# Tuning a minibinder against a DUF4878 protein

Our target was a DUF4878 domain-containing protein from Actinomycetota. The site combined an exposed beta strand, a hydrophobic patch beside it, and a rim of loops and helices bearing polar and charged groups.

Here is the target: MTRLAALPLLAAVLVSGCGSGGAPNGDPRPVAAKVVDMIVHNKYSASWDELYSGDQEVAPFAEYVGCETRNPVIAVPRAVKVLSVNDESVGIGDGTFRDSKAVDVRLEFEGGFHVVHTVHLVGEDGKWKYILPSWRYRDYKADRCPTDAGSAPAPQPS

And here is the 63-residue minibinder we began with: KEYDYDSKIKVDFKPLIKNANDAEQIKKIFKIIEQFAIKFDPSSLKKLRKIFKKLLKKVKKKK

Predicted structure:
């Protein structure tokens, strides 16, 4: 009496394709600036949405938000500026190399100093997606928060 | 001389050294830089901490 056509539906679940070949047509620079801005303002729910899907898999939403909040950014830069974009092949956690855009982002602070950070974006479903640095991926894959990045040197004596 | 971090973080300390008033200002700024390295490139922490120690000594000598 109960039953119905359940079997064909299971086959559809197996098609979770990540088969993007070409880079998105859009400009990667605004995406890189946006992701950096989200992170330095501790907007980890929003920055999770910008992650490449493979990184979302190893760092599920609740784990990512919880872990990243444990060691928040303590100073907001006065400006976030894109300096350059270069093509780069990057490893994406499983040993696969992907074409990426390496975007140098300048964070300017009170007192005239700045930090330049390079973020990497890959194409996925017509959008630029942020990829985690390999060390953060490794920690999340091992169910550890990256804020506990293990080999940190001892505090500097004075 | 520019400090070249082999990681994805590069820091230019030159404007800061020229304008630093005291050791406490240098400590505050390094805490910010350290937090960014923890977030983005922790492999650079050892090198950054060495640079900080040297910079702190220079500021103490300048009075």
């Amino acid at each position: 009496m109960t039953r119905l056509a359940a079997l064909p539906l299971l086959a559809a679940v197996l098609v979770s394709g990540c088969g993007s070949g070409g880079a998105p047509n859009g400009d990667p620079r605004p995406v890189a600036a946006k992701v950096v801005d989200m992170i330095v303002h501790n907007k980890y729910s929003a920055s999770w949405d910008e992650l490449y899907s493979g990184d979302q898999e190893v760092a599920p939403f609740a784990e990512y938000v919880g872990c990243e909040t444990r060691n928040p950014v303590i100073a907001v830069p006065r400006a976030v500026k894109v300096l350059s974009v270069n093509d780069e092949s990057v490893g994406i956690g499983d040993g696969t190399f992907r074409d990426s855009k390496a975007v140098d982002v300048r964070l300017e602070f009170e007192g005239g100093f700045h930090v330049v950070h390079t973020v990497h974006l890959v194409g996925e479903d017509g959008k630029w997606k942020y990829i985690l640095p390999s060390w953060r991926y490794r920690d999340y894959k091992a169910d550890r928060c990256p804020t506990d990045a293990g080999s940190a040197p001892a505090p500097q004596p004075s | 001389k520019e400090y070249d971090y082999d990681s994805k973080i590069k820091v230019d300390f030159k404007p800061l050294i020229k304008n630093a008033n005291d050791a406490e200002q240098i400590k505050k700024i390094f805490k910010i830089i350290e937090q960014f390295a923890i977030k983005f490139d922790p492999s650079s922490l050892k090198k950054l901490r060495k640079i900080f120690k040297k910079l702190l000594k220079k500021v103490k000598k300048k009075k």

The binder laid its N-terminal loop along that strand and its second helix across the patch. Every structure and every verdict on binding came from prediction, with nothing measured. At each step, a script made substitutions in the current lead, meaning the best binder so far, and the variant was compared with that lead.

## 1. K8Q+D12M

We began in the binder's loop, where the Lys8 backbone hydrogen-bonded to target His117 and Thr118, and Asp12 rested against target His114. The pair was expected to reduce affinity, so we kept the starting design. The variant could not be placed reliably, leaving no contacts to explain why.

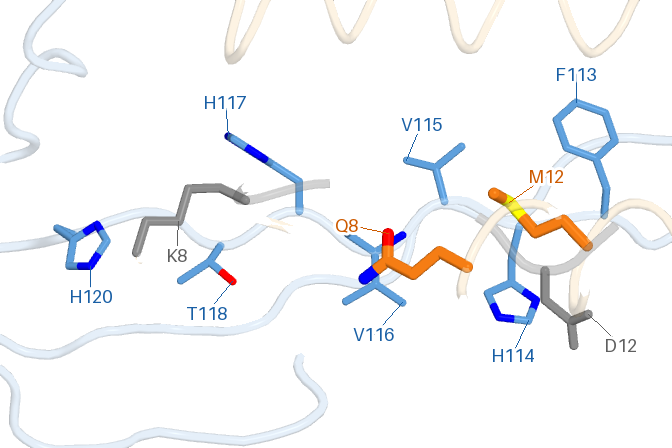
K8Q+D12M overlaid on the earlier pose near target His114, His117 and Thr118, with old side chains gray, new ones orange and target residues blue. In every panel, a dashed line is a polar contact in that particular model; the text follows the consensus of the predictions, so the two can differ.

## 2. K10R

Binder Lys10 paired its backbone with that of target Val116. With arginine, predicted affinity hardly moved, and the lead stood. Arg10 kept the pairing, leaned on Val116 and added a salt bridge to target Asp104. Perhaps the backbone bond was what mattered.

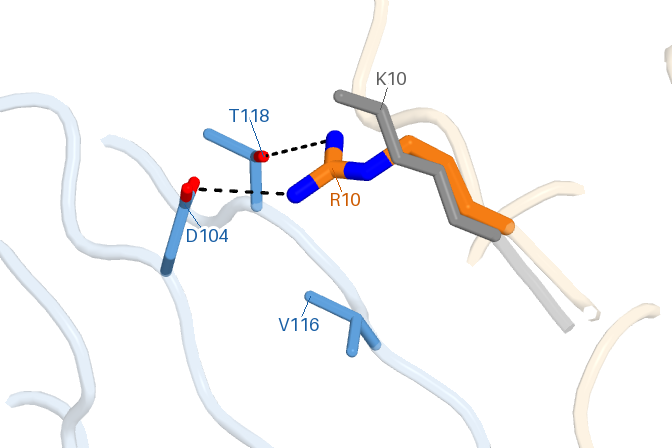
K10R beside target Asp104, Val116 and Thr118.

## 3. E2K+K39R

Binder Glu2 had no lasting contact, but Lys39 was busy: it formed a salt bridge with target Glu68 and hydrogen bonds to target Tyr44 and the Glu68 and Asn71 backbones. This variant was predicted to bind more tightly and became the current lead.

Arg39 preserved those bonds and also lay against Tyr44. Its flat guanidinium group plausibly suited a site offering several oxygens and an aromatic ring, although this step alone could not separate the two substitutions.

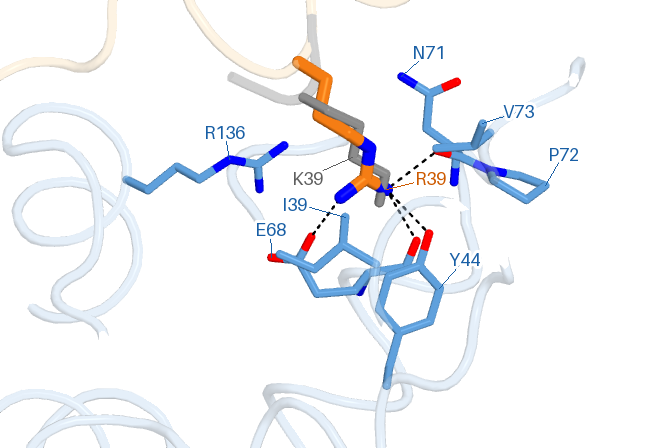
K39R among target Tyr44, Glu68, Asn71 and Val73.

## 4. I51V

Ile51, in the binder's third helix, made no consistent contact with the target. Valine was expected to neither help nor hurt, and we left it behind. It made no consistent contact either, which probably explained the indifference.

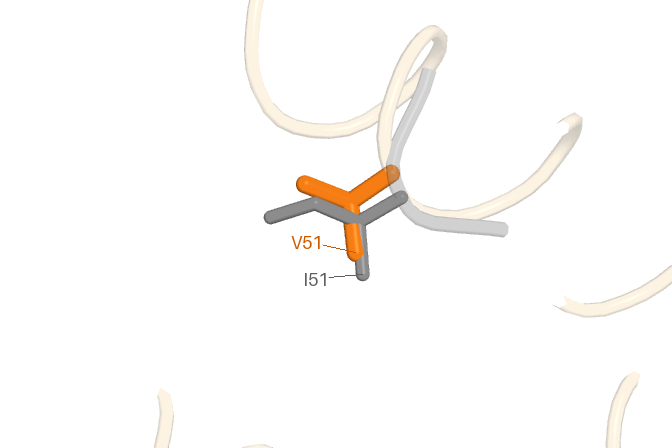
I51V, with no target residue near enough to be drawn.

## 5. I9P+P15A

Binder Ile9 sat on target Val115 and His117, while Pro15 grazed target Gly112. Binding was predicted to be far weaker, and the pair was dropped. No dependable pose emerged. Proline restricts the backbone and might have distorted the strand pairing, but losing the proline in the first helix could also have mattered.

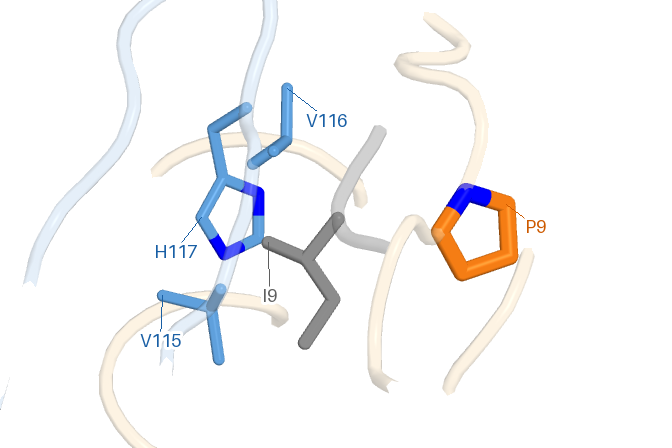
I9P beside target Val115, Val116 and His117.

## 6. R39D+F40M

Binder Arg39 held the network around target Glu68, and its neighbor Phe40 touched target Ile39 and His117. These substitutions were expected to hurt, so the lead stayed.

The binder shifted. Asp39 now met target Pro133 and formed a salt bridge with target Arg136, while Met40 only brushed target Trp135. Reversing the charge beside Glu68 was a likely cost, though an aromatic ring vanished at the same time.

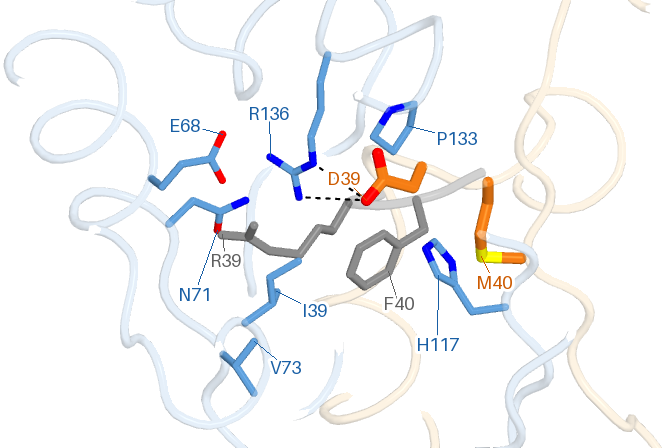
R39D+F40M near target Glu68, His117, Pro133 and Arg136.

## 7. F36Y

Binder Phe36 nestled among target Val40, Val73, Leu107 and Phe109. Adding a hydroxyl was expected to enhance affinity, and Tyr36 joined the current lead. The ring retained those hydrophobic partners and gained a hydrogen bond to the backbone of target Ala75. A polar group in greasy surroundings usually needs a partner, and this one apparently found it.

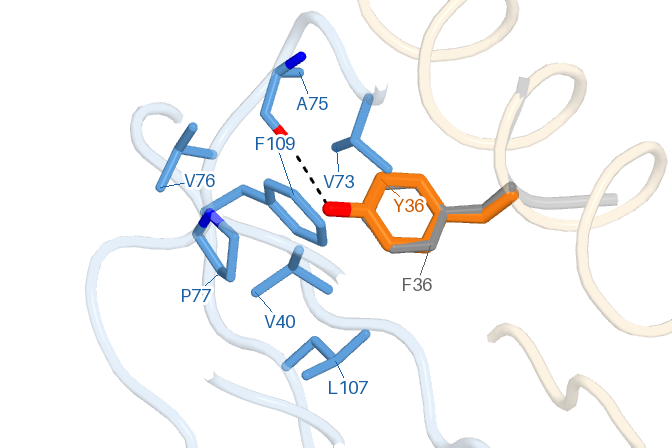
F36Y among target Val40, Val73, Ala75, Leu107 and Phe109.

## 8. Y3F+P42Y

Binder Tyr3 lay against target Phe97, and Pro42 against target Trp135. The variant was predicted to bind much more weakly, and we discarded it.

Tyr42 kept Trp135 and reached target Ala154 and Pro155, but Phe3 scarcely met Phe97. Binder Ile9 also left target His117, and the Arg39 backbone lost its bond to target Arg136. Proline may have helped shape the turn into the third helix, but neither substitution was tested alone.

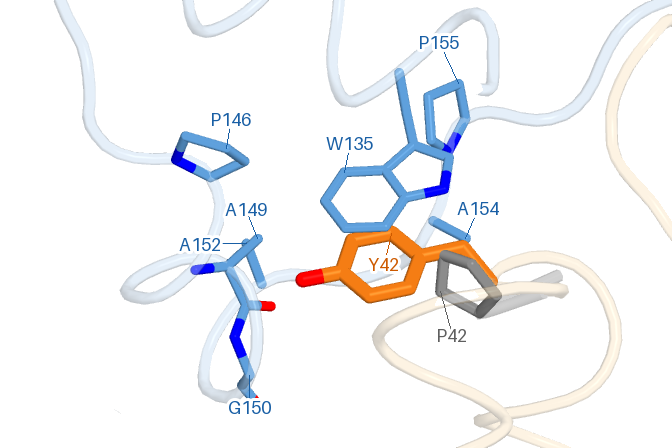
P42Y near target Trp135, Ala154 and Pro155.

## 9. D4E+S7G

Binder Asp4 had no regular partner; Ser7 bonded to the backbone of target Thr118 and touched target Pro133. Expected affinity stayed about level, and neither substitution was kept. Glu4 made a salt bridge with target Arg138, and the Gly7 backbone bonded to target His117, possibly offsetting the lost serine contacts.

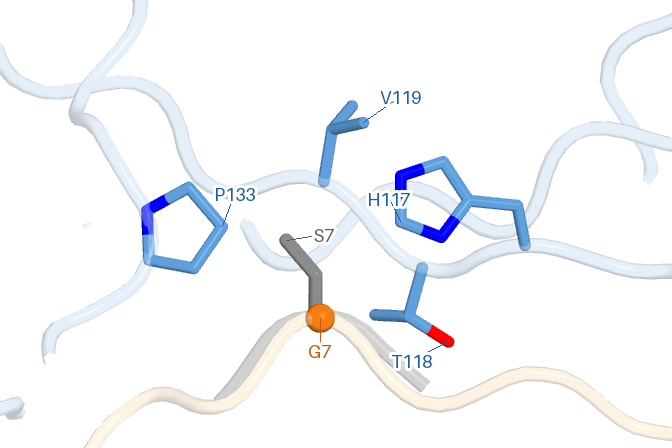
S7G near target His117, Thr118 and Pro133.

## 10. Y36A+P42Y

Binder Tyr36 filled the hydrophobic patch and bonded to target Ala75, while Pro42 rested on target Trp135. This combination was expected to hurt badly and was set aside. It gave no trustworthy pose. Removing the ring probably left a gap, but P42Y had appeared in another large decline, so we could not blame alanine alone.

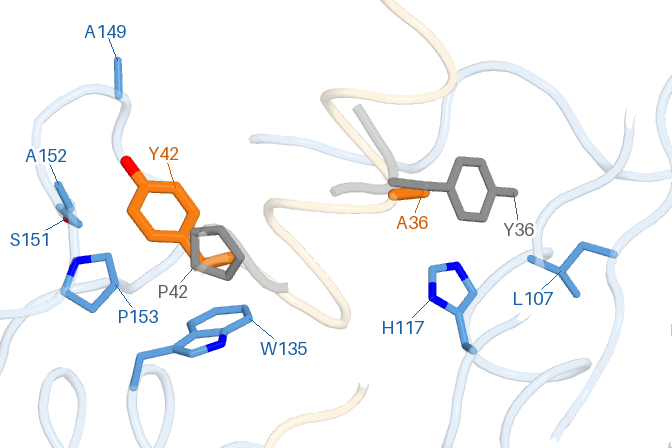
Y36A+P42Y with target Leu107, His117 and Trp135.

## 11. K2T+Y3M

Near the binder's tip, Lys2 skimmed target Ser89 and Tyr3 contacted target Phe97. The prediction was for similar binding, so the lead held. Met3 still lay on Phe97, and Thr2 made only glancing contacts. Apparently another sizeable hydrophobic side chain could stand in for the ring.

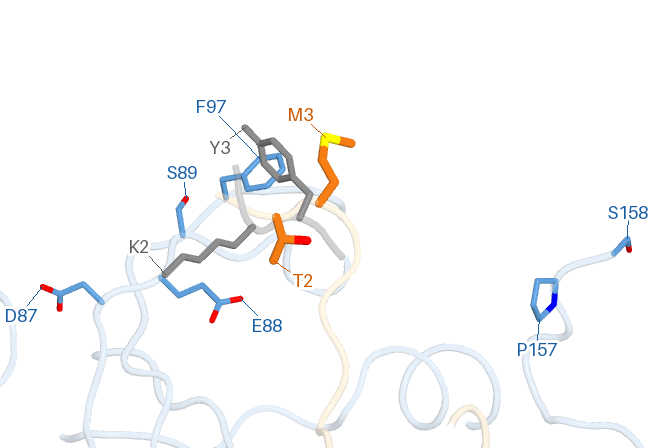
K2T+Y3M near target Glu88, Ser89 and Phe97.

## 12. D6L+I32V

Binder Asp6 touched target Pro133 and hydrogen-bonded to target Ser134; Ile32 sat against target Ala75, Phe109 and Phe113. Little change in affinity was expected, and we passed over the pair. Val32 kept the same partners, while Leu6 moved onto target Val90, perhaps trading polar contacts for a comparable hydrophobic one.

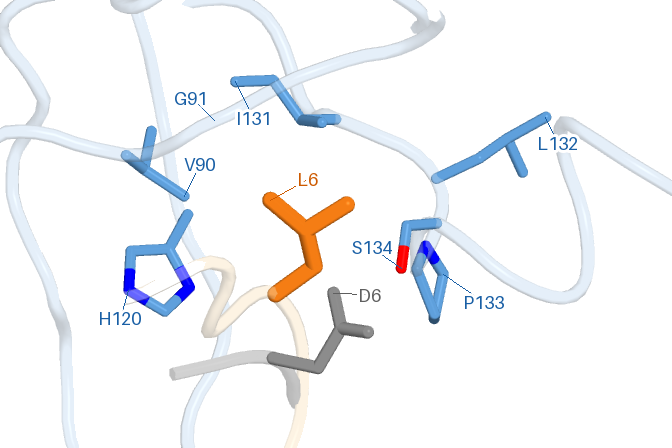
D6L near target Val90, Pro133 and Ser134.

## 13. F40S

The ring of binder Phe40 rested on target Ile39 and His117. Shrinking it to serine was expected to reduce affinity, so phenylalanine stayed. Ser40 hydrogen-bonded to His117 but gave up the packing, and binder Arg39 lost some of its hold on target Tyr44 and Glu68. Bulk here seemed to support the neighboring network too.

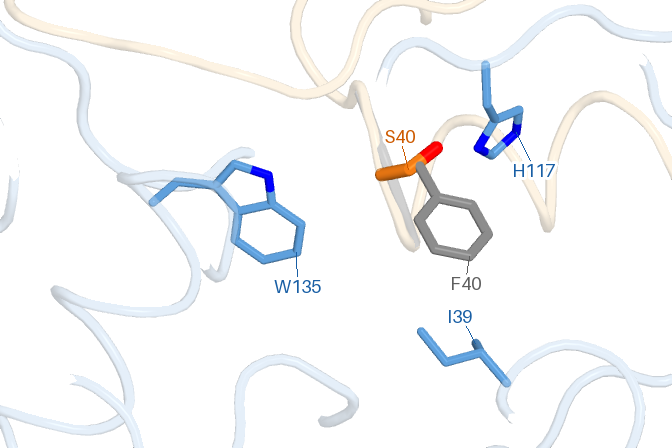
F40S beside target Ile39, His117 and Trp135.

## 14. Y5E+V11I

Binder Tyr5 leaned on target Glu88, and Val11 lightly touched target His114 and Val115. Weaker binding was predicted, and we kept neither. The pose moved: Ile11 settled on Val115, Glu5 found no stable partner, and binder Tyr3 left target Phe97. Putting an acid in place of a ring near Glu88 was one possible cause.

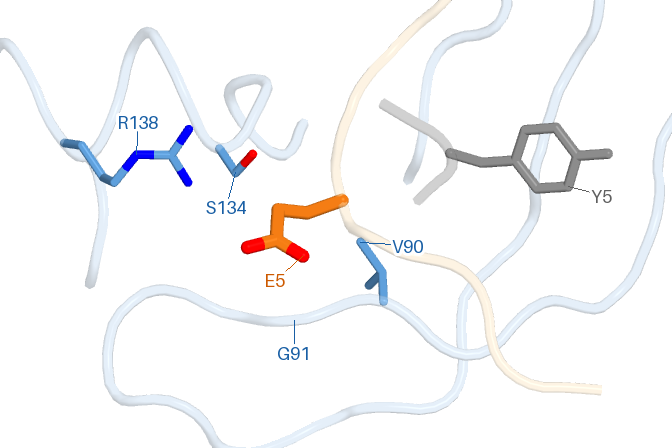
Y5E, with the old binder overlaid on the new pose, near target Val90, Ser134 and Arg138.

## 15. K10M+R39K

Binder Lys10 paired with target Val116 through its backbone, and Arg39 engaged target Tyr44, Glu68 and Asn71. Together the substitutions were expected to hurt, leaving the lead unchanged. Yet Met10 and Lys39 reproduced the old contacts, so those offered no explanation. Alongside step 3, this suggested a preference for arginine, though each comparison included a second substitution.

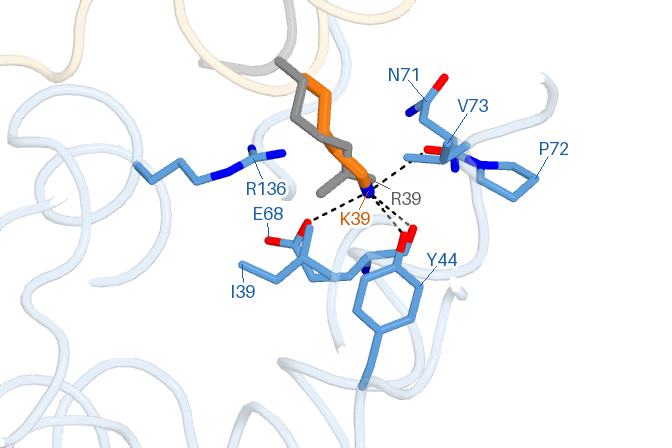
R39K among target Tyr44, Glu68 and Asn71.

## 16. Q35F+Y36W

Binder Gln35 hydrogen-bonded to the target backbone at Pro72 and Ile74, as Tyr36 did at Ala75. The larger rings were expected to reduce affinity sharply and were not retained.

Phe35 spread along that target loop and Trp36 occupied the hydrophobic patch, but those hydrogen bonds disappeared. So did the bonds from binder Lys8 to target His117 and Thr118. The added bulk may have disturbed the fit as far away as the strand.

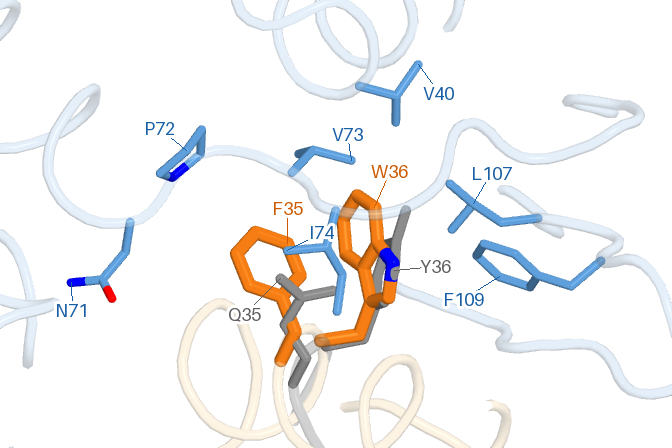
Q35F+Y36W against target Pro72, Val73, Ile74, Leu107 and Phe109.

## 17. Q35E+F40H

Again binder Gln35 was bonded to target Pro72 and Ile74, while Phe40 lay on target Ile39 and His117. Tighter binding was predicted, and both substitutions entered the current lead.

Locally there was less contact: Glu35 merely grazed Ile74, and His40 kept only His117. But binder Tyr36 left target Val40 and Val73 to lie against target Val115 and His117, hydrogen-bonding to the latter. That rearrangement might have supplied the gain.

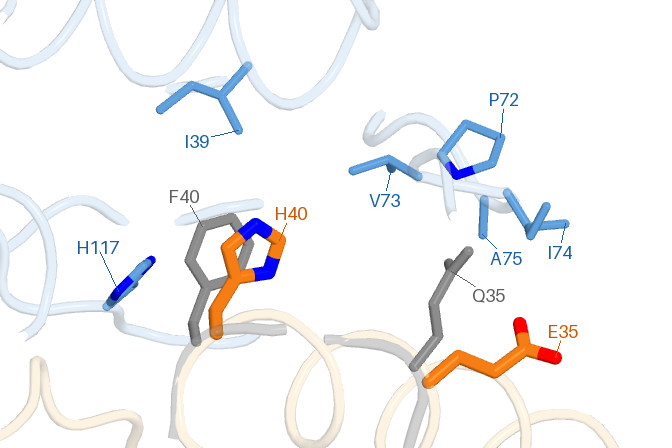
Q35E+F40H near target Ile39, Ile74 and His117.

## 18. D6E

By now binder Asp6 only brushed target Pro133, Ser134 and Trp135. Lengthening it by one carbon was expected to help, and we carried Glu6 forward. It hardly touched Pro133 itself, so the benefit was probably indirect. Binder Asp4 gained contact with target Ser134 and a salt bridge to target Arg138, while binder Tyr5 bonded to the backbone of target His120.

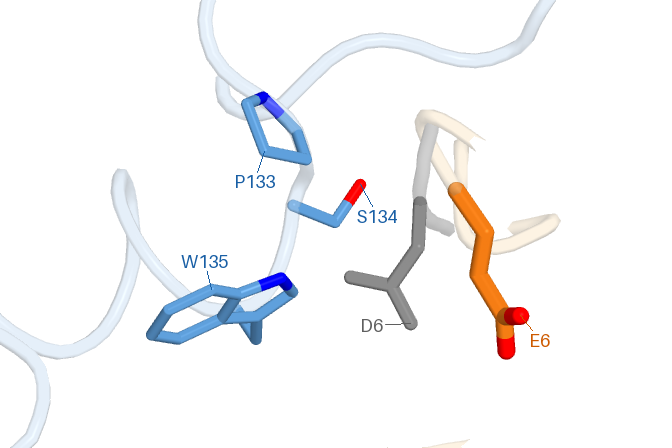
D6E beside target Pro133, Ser134 and Trp135.

## 19. H40F

Binder His40 rested against target His117. With phenylalanine restored, the design was predicted to bind more weakly, so histidine remained. Phe40 recovered target Ile39, but binder Tyr36 lost its contacts with target Val115 and His117, including the hydrogen bond. This single substitution supported histidine in this setting, plausibly because it let Tyr36 reach the strand.

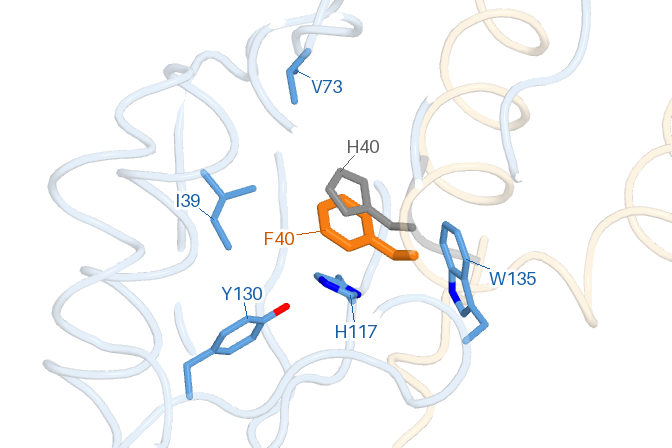
H40F near target Ile39, Val73 and His117.

## What this target wanted

The best design carried E2K+D6E+Q35E+F36Y+K39R+F40H and was predicted to bind far more tightly than the start, with a confidently modelled interface.

Its sequence was: KKYDYESKIKVDFKPLIKNANDAEQIKKIFKIIEEYAIRHDPSSLKKLRKIFKKLLKKVKKKK

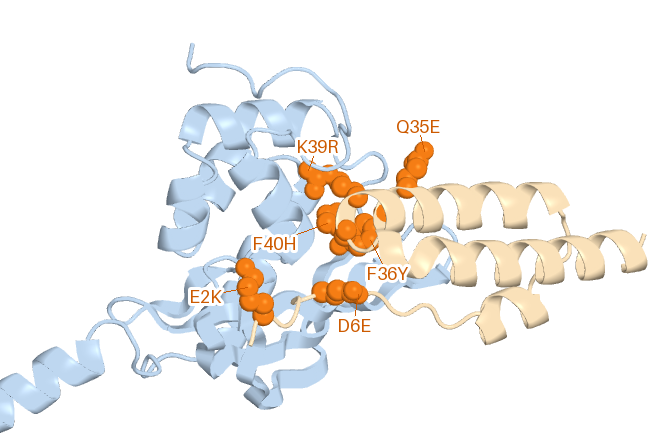
The final complex, with the target pale blue, the binder pale orange and side chains that differ from the start as orange spheres.

So what did the predictions favor? First came an extended binder loop, with the backbones of positions 8 and 10 paired to target Thr118 and Val116 and a hydrophobic Ile9 between them. Ahead of that, binder Asp4 and Tyr5 engaged target Arg138 and His120, apparently aided by glutamate at position 6. Binder Ile29, Ile32 and Ile33 covered target Phe113, although we scarcely probed them.

On the second helix, the predictions favored tyrosine at 36, offering both a ring and a hydrogen bond; histidine at 40, against target His117; and a positive side chain at 39, probably best as arginine, facing target Tyr44 and Glu68.

They argued against serine at 40. Less certainly, because these came in pairs, they also disfavored an acid at 5 or 39, proline at 9, tyrosine at 42, and alanine or tryptophan at 36. Extra contacts alone were no guarantee of predicted affinity: the favored side chains let the strand pairing, the hydrophobic packing and the charged network hold together.